Scientist: How does a small protein cover a patch of greasy helical side chains while also satisfying the backbone of an exposed strand and the charges around it? That is the problem at this site on an alpha/beta hydrolase, and the starting point is a 63-residue minibinder.

The target sequence is: MRANSIGSYFTLLSFSGEPLEQCLLVSPLVDMERTIDNLMHWAGVTEERLEREKLIDTDFGQKLSWKYLSYVRSHRIDGWNTPTFILRAKKDELIDEDTVINFSNRFGCKLTVTNGGEHWFHTPEQLSILCQWEVQSLNQHNFN

The starting binder is: RRILYFEPAPKKKGSPPFFFLDPDVKSKTDRELAEKALEVAREFFALPYESGDYVFYVYEKEI

Co-folded model of the target and the binder:
Amino acid sequence: MRANSIGSYFTLLSFSGEPLEQCLLVSPLVDMERTIDNLMHWAGVTEERLEREKLIDTDFGQKLSWKYLSYVRSHRIDGWNTPTFILRAKKDELIDEDTVINFSNRFGCKLTVTNGGEHWFHTPEQLSILCQWEVQSLNQHNFN
Amino acid sequence: RRILYFEPAPKKKGSPPFFFLDPDVKSKTDRELAEKALEVAREFFALPYESGDYVFYVYEKEI
Repeated sequence: MRANSIGSYFTLLSFSGEPLEQCLLVSPLVDMERTIDNLMHWAGVTEERLEREKLIDTDFGQKLSWKYLSYVRSHRIDGWNTPTFILRAKKDELIDEDTVINFSNRFGCKLTVTNGGEHWFHTPEQLSILCQWEVQSLNQHNFN
Repeated sequence: RRILYFEPAPKKKGSPPFFFLDPDVKSKTDRELAEKALEVAREFFALPYESGDYVFYVYEKEI
């Protein structure tokens, strides 16, 4: 299975107890609580305000939600045992690199950090990087 | 080799809301895996989700 961004979080939750054959994660949100906390700091929104108001608009096109924060606090990734390959763009400003490094070390994932790309791989050059990484990751698994 | 992809796609006119499994995924095992991940996504987005011009899809591609 290959998952992107927040789809990675849902994949990690769904299959933490049941290993897949292989998993490929692109720009993954492996620490949703950290991601929401960062968004709250960028918006100048305190936890107390978010609890009171429930849903707060931001200047960066995402809403802050008390239900989402509450959900991720009760749904942490506590186990992972699937052979996993991760792609992160060095210039990714949404996902802190240390969260991905820590997750990869904790669960034995193979992390690739590329100088090309962004949080969303979308240009022809960026999609070429993504495709090459995907093929290499699948071939490396097959050699084992 | 076929891979299940779980990624955002541009919202199309007449698209179902938020999350759906591509009907072209035929394997019962693959459909069950995809629905498991989609169930978690639907639980998370129980409130109205605004993600701009895209929705999340699960689909399969042969390599």

Colleague: Nothing here comes from an assay; the structures and all effects on binding are a model's predictions. The binder's first strand pairs with the target's backbone at R2 and N4, while its helix lies across target F10, S14, F15, Y68 and Y71. Each candidate is made from the incumbent, the best design so far, and compared with it.

Scientist: What does F44V do in the binder's helix?

Colleague: It is inferior by the score. F44 rests against target I6, F10, Y68 and Y71, and the valine candidate cannot be placed reliably on the target. A short, branched side chain probably cannot span that largely aromatic patch.

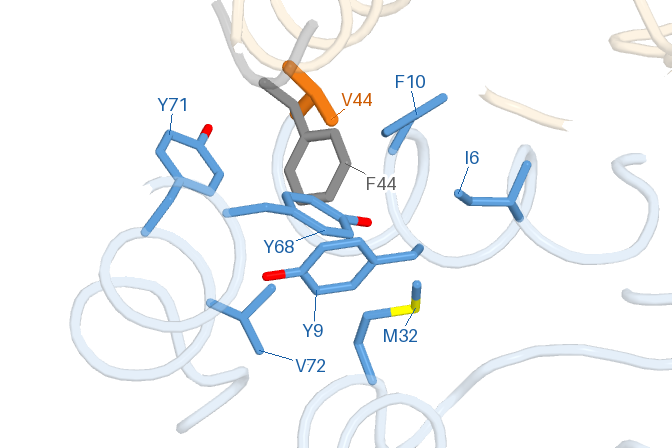
F44V beside target I6, F10, Y68 and Y71, with the old side chain gray, the new one orange and target residues blue. Here and below, any dashes link polar atoms that lie close in one sampled model; a bond that most other predictions lack is treated as absent in the text.

Scientist: And L47F, a turn further along?

Colleague: The predicted effect is negative. L47 leans on target K67, whose long hydrocarbon stem can support a leucine. The ring may be too bulky there, but without a trustworthy bound structure that is a guess.

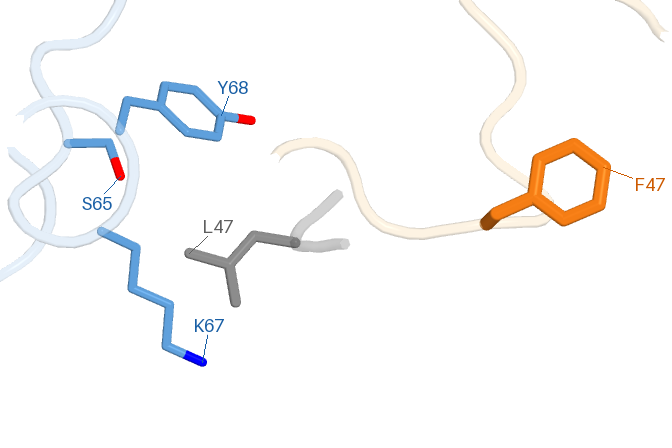
L47F, overlaid on the earlier design's pose, with target S65, K67 and Y68.

Scientist: What about L33I, toward the other end of the helix?

Colleague: It is superior by the score and becomes the incumbent. Isoleucine touches target F15 and L20, just as leucine does, so the contacts alone do not explain the gain.

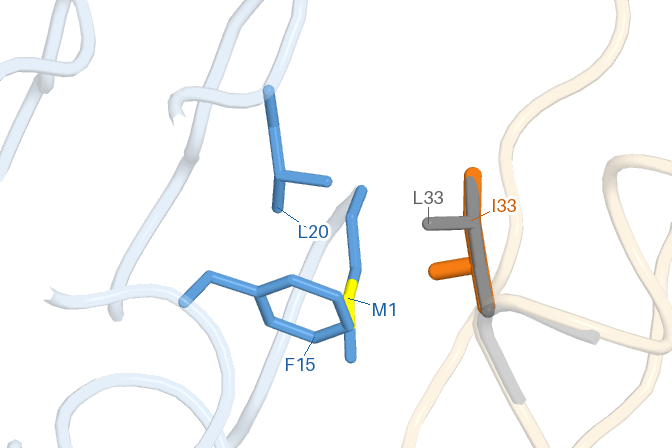
L33I with target M1, F15 and L20.

Scientist: How does L4I+A37W+A41R+Y54F fare?

Colleague: It is expected to be a far weaker binder, and its placement is uncertain. In the incumbent, L4 pairs with the backbone of target R2, A37 grazes the target helix, A41 meets target F10, and Y54 meets target I6. Replacing both alanines with large residues plausibly crowds the interface, though no mutation is isolated.

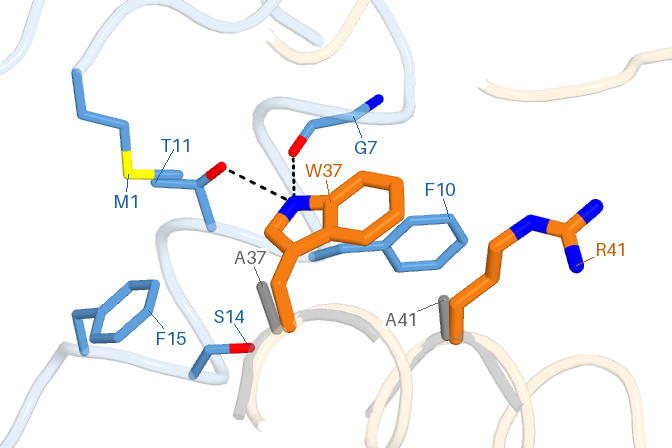
A37W and A41R with target M1, F10, S14 and F15.

Scientist: Does F45L change anything?

Colleague: The modelled interaction gets weaker. Binder F45 contacts target F10 and Y68, whereas leucine yields no dependable complex. It keeps the hydrophobic character, so the ring's reach or flat face may be what matters.

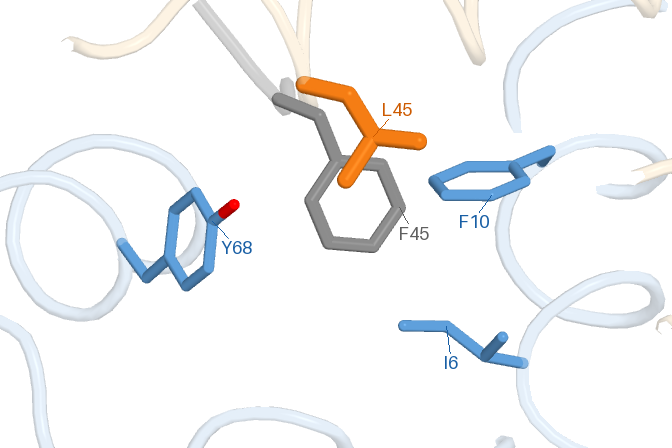
F45L with target I6, F10 and Y68.

Scientist: Back at binder position 44, what about F44Q?

Colleague: It is far inferior by the score, with no convincing bound arrangement. An amide among target I6, F10, Y68 and Y71 would probably shed water without recovering the packing that phenylalanine supplies.

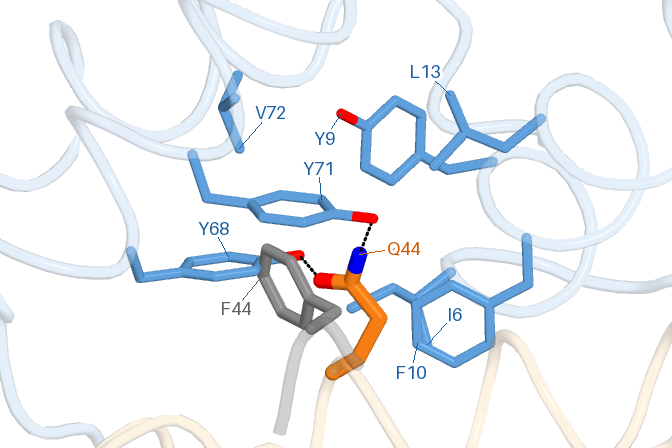
F44Q with target I6, F10, Y68 and Y71.

Scientist: And A37G, within the helix?

Colleague: The predicted effect is negative. The alanine only brushes target M1, F10, S14 and F15, and the glycine candidate has no clear position. Glycine's flexibility tends to destabilize helices, which may cost more than those light contacts.

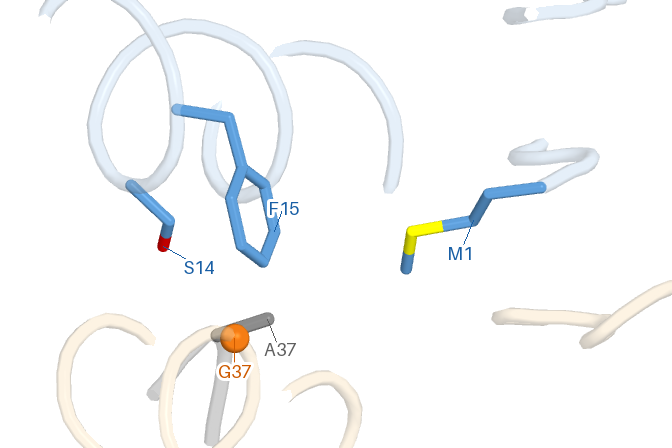
A37G with target M1, S14 and F15.

Scientist: What comes of reversing a charge with E43K?

Colleague: It is expected to be a weaker binder. E43 lies against target Y71 and hydrogen bonds to it, while lysine finds no lasting partner. Binder L47 picks up Y71, but F44 loses target I6, F45 loses target Y68, and K36 loses its backbone bond to target S14. The glutamate may help seat the whole helix.

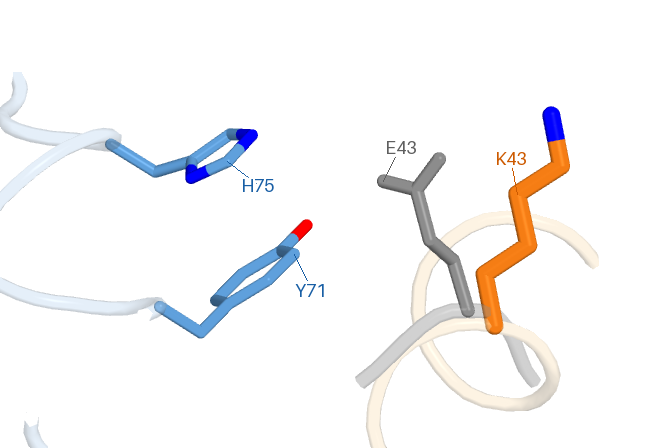
E43K with target Y71 and H75.

Scientist: What about F6V+E7W+Y49F+K61T?

Colleague: The modelled interaction gets much weaker, and no reliable complex emerges. Binder F6 normally pairs with the target strand and covers M1, A3, G7 and F10. Binder E7 and K61 form salt bridges with target R2 and E134, respectively, while loop residue Y49 skims target L55. Removing the F6 ring and both charges could undo the strand's anchoring, but their shares cannot be separated.

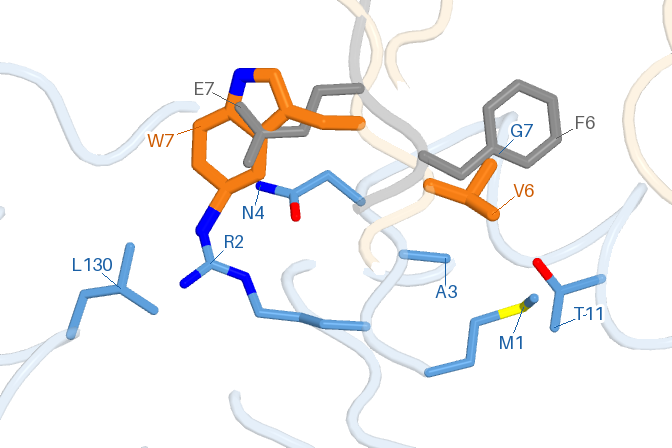
F6V and E7W with target M1, R2, A3, N4 and G7.

Scientist: And R1E+P8M+K36S+A41R?

Colleague: It is far inferior by the score, and its binding mode is unresolved. In the incumbent, R1 lightly touches target L138 and N142, P8 meets target W120, K36 pairs with target E18, and A41 faces target F10. A41R again puts a bulky charge beside that ring, which is suspect, but again it has company.

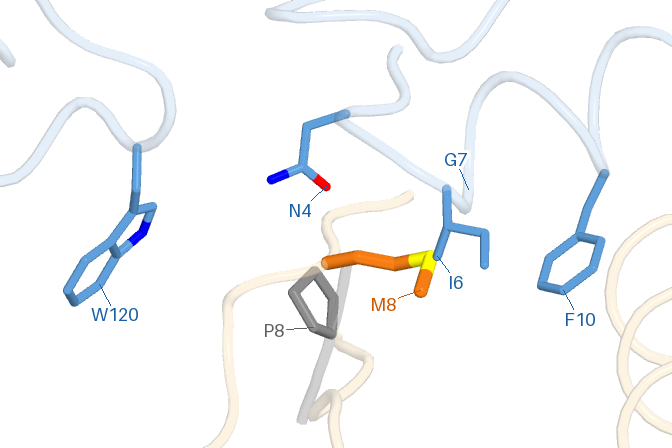
P8M with target N4, I6, G7, F10 and W120.

Scientist: What does P8A do in the first strand?

Colleague: The predicted effect is large and positive, so A8 joins I33 in the incumbent. Proline's contact with target W120 gives way to a hydrogen bond from the alanine backbone to target N4. Binder P10 and Y54 now reach W120, and D53 reaches target Q62, although I3 leaves target M1 and F6 loses its backbone bond to N4. Alanine has the amide hydrogen and freedom that proline lacks, which plausibly lets the strand settle better.

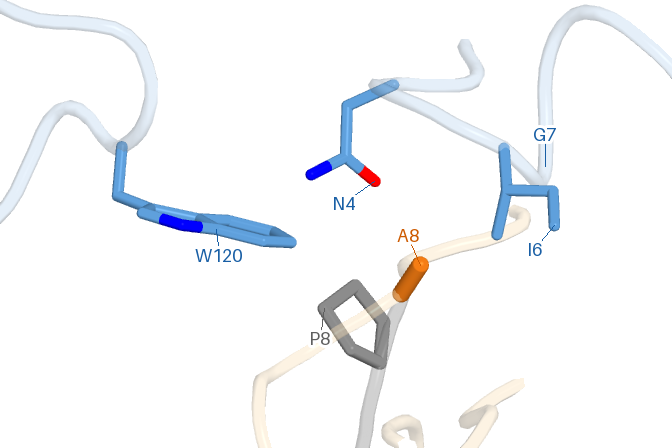
P8A with target N4, I6, G7 and W120.

Scientist: How about A8P+K36I+A46L+L47M?

Colleague: It is expected to be a much weaker binder. Proline returns to target W120, giving up alanine's bond to target N4, and binder P10 loses W120. I36 still touches target S14 and F15 but cannot pair with E18. L46 loses the backbone bond to target K67, and M47 only grazes target Y68. Undoing P8A probably contributes, alongside the helix changes.

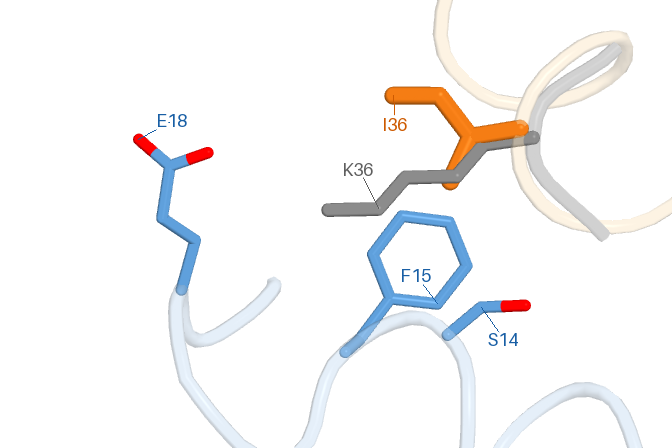
K36I with target S14, F15 and E18.

Scientist: And I3W, early in the first strand?

Colleague: The predicted effect is strongly negative. Isoleucine contacts target L138, and tryptophan adds target M1, Q22 and L24. Meanwhile binder R1 trades its hydrogen bond to target N142 for a salt bridge with E21, and binder D53 leaves target Q62. The large ring may shift the strand, but the contacts give no clear explanation. Touching more of the target need not mean fitting better.

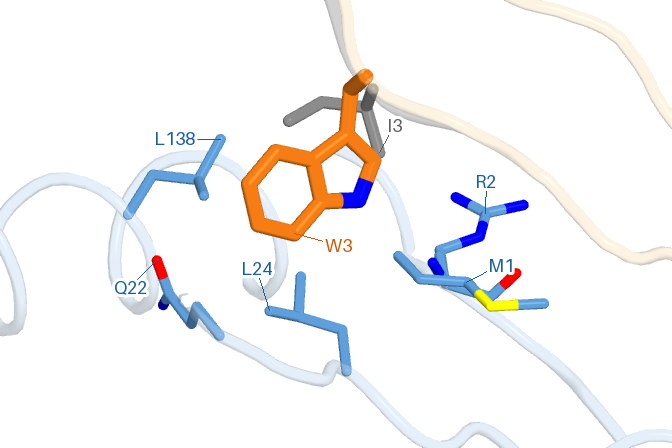
I3W with target M1, Q22, L24 and L138.

Scientist: What happens with K36T alone?

Colleague: The modelled interaction gets far weaker. Lysine lays its stem over target S14 and F15, hydrogen bonds to the S14 backbone and forms a salt bridge with E18. Threonine keeps only F15, and binder F44 and D53 lose target I6 and Q62, respectively. This spot seems to need length and a positive tip together.

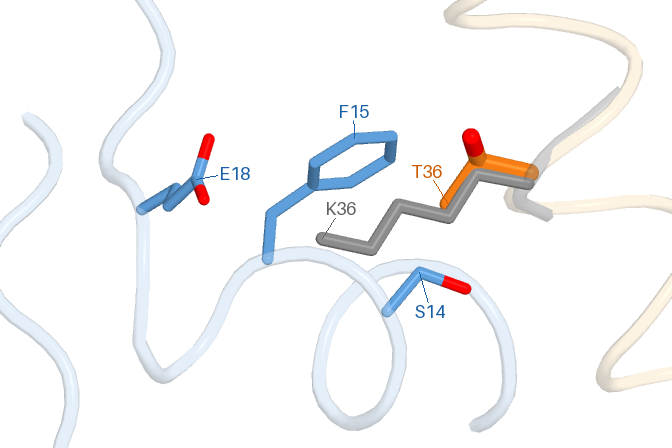
K36T with target S14, F15 and E18.

Scientist: What about L4W+P10I+V40Y+Y54M?

Colleague: It is far inferior by the score. W4 keeps the backbone pairing with target R2 and adds M1, and I10 retains target W120. However, Y40 exchanges valine's contact with target F10 for H75. M54 merely brushes W120, where tyrosine packs against target I6 and W120 and bonds to Q62. The losses at binder positions 40 and 54 look the likelier causes, though neither is isolated.

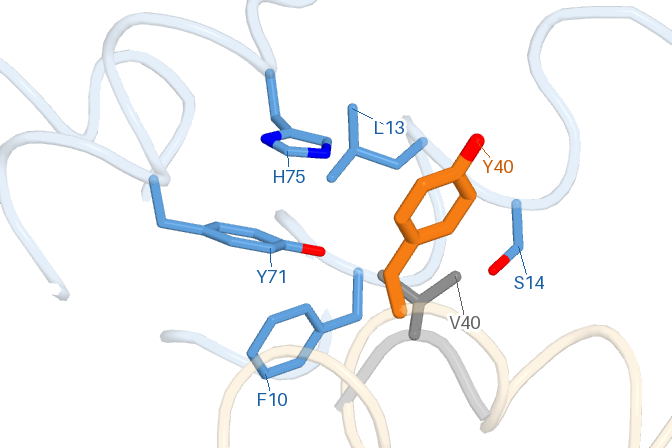
V40Y with target F10, L13, S14 and H75.

Scientist: And F45K in the helix?

Colleague: It is expected to be a far weaker binder. The packing on target F10 and Y68 shrinks to a glancing touch on Y68. Binder E43 also loses its bond to target Y71, and F6 leaves target G7. Together with F45L, this suggests that the target's rings prefer an aromatic partner here.

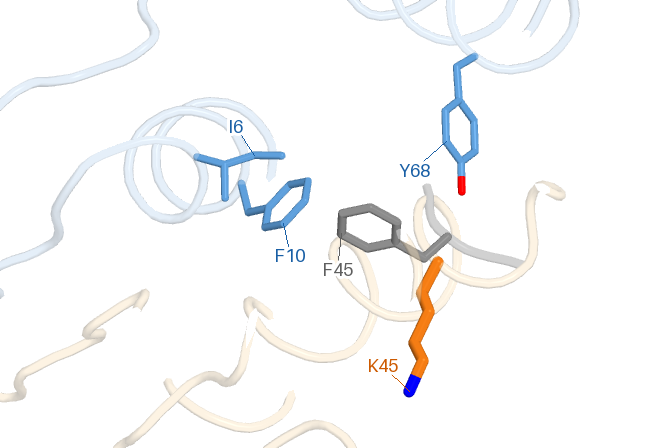
F45K with target I6, F10 and Y68.

Scientist: What does Y5Q do on the pairing strand?

Colleague: The predicted effect is large and negative. Tyrosine lies against target R2 and E134 and hydrogen bonds to E134. Glutamine bonds only to R2, and binder K61 now sits near that arginine, bringing like charges together. A hydrogen bond alone apparently cannot replace a ring with a polar tip.

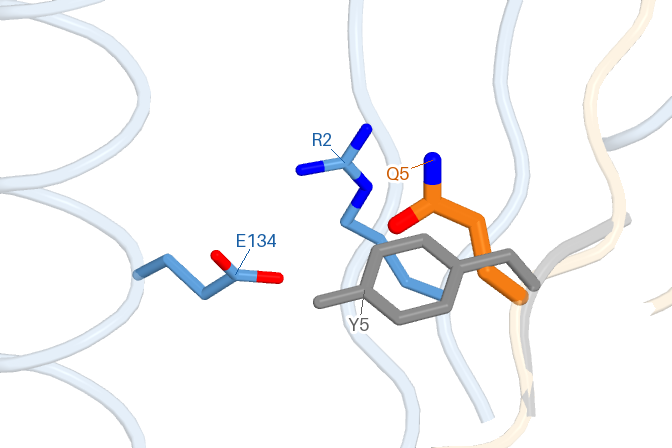
Y5Q with target R2 and E134.

Scientist: How does F44M compare?

Colleague: The modelled interaction gets much weaker. Methionine keeps target F10, Y68 and Y71 and swaps I6 for V72, while binder R1 loses its bond to target N142. Those changes look modest for such a drop. Since valine and glutamine also fall short, the likely preference is for a broad, rigid ring.

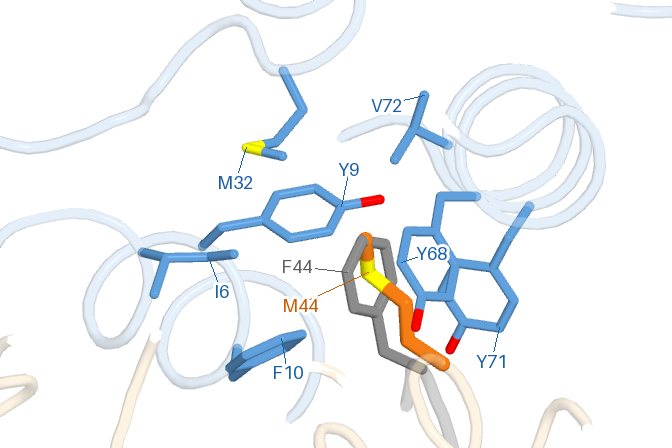
F44M with target I6, F10, Y68, Y71 and V72.

Scientist: And P10R+P48A+Y54W+I63V?

Colleague: It is superior by the score and becomes the incumbent. R10 keeps target W120 and adds hydrogen bonds to the backbone of target loop residues F60 and G61. A48 packs against target Y68, where proline only skims K67. W54 holds target I6 and W120 without tyrosine's bond to Q62, and V63 keeps target L138. Binder L47 takes over packing on target Y71 from E43, while F44 loses target I6 and R1 its bond to target N142. Arginine's reach to backbone carbonyls and removing a helical proline may both help, but the gain belongs to the set.

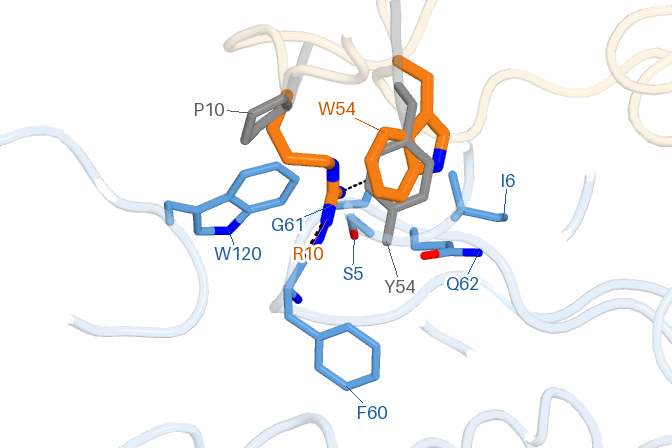
Y54W and P10R with target I6, F60, G61, Q62 and W120.

Scientist: Which design is best overall?

Colleague: That one, carrying P8A+P10R+L33I+P48A+Y54W+I63V. It is far superior to the start by the score, and its interface is predicted with confidence.

Its sequence is: RRILYFEAARKKKGSPPFFFLDPDVKSKTDREIAEKALEVAREFFALAYESGDWVFYVYEKEV

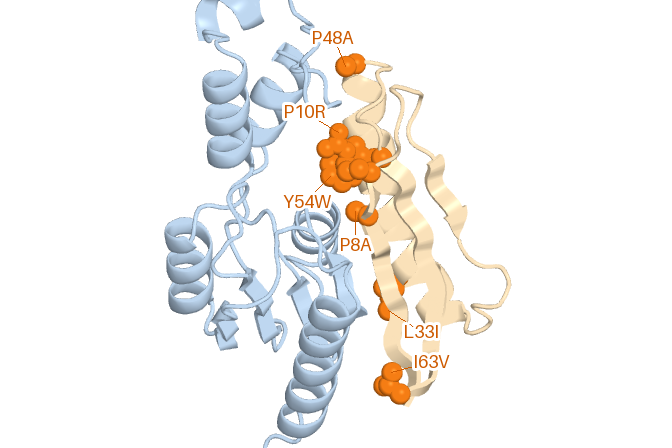
The final complex, with the target pale blue, the binder pale orange and side chains that differ from the start as orange spheres.

Scientist: So what does this target want from a binder?

Colleague: The predictions favor a strand whose backbone bonds to target R2 and N4, with tyrosine at binder position 5 reaching target E134, phenylalanine at 6, and alanine in preference to proline at 8. On the binder's helix, they favor aromatic rings at 44 and 45 against the patch around target F10, isoleucine at 33, and probably compact side chains at 37, 40 and 41. At the rim, binder K36 suits target E18, and binder E43 suits target Y71. Binder R10 and W54 cover target W120, though their support comes only from a combined change.

They argue against replacing those helix rings with aliphatic or polar side chains, shortening the lysine or reversing the glutamate's charge. They also disfavor glycine at binder position 37, and large rings at 3 and 47, where aliphatic side chains are preferred.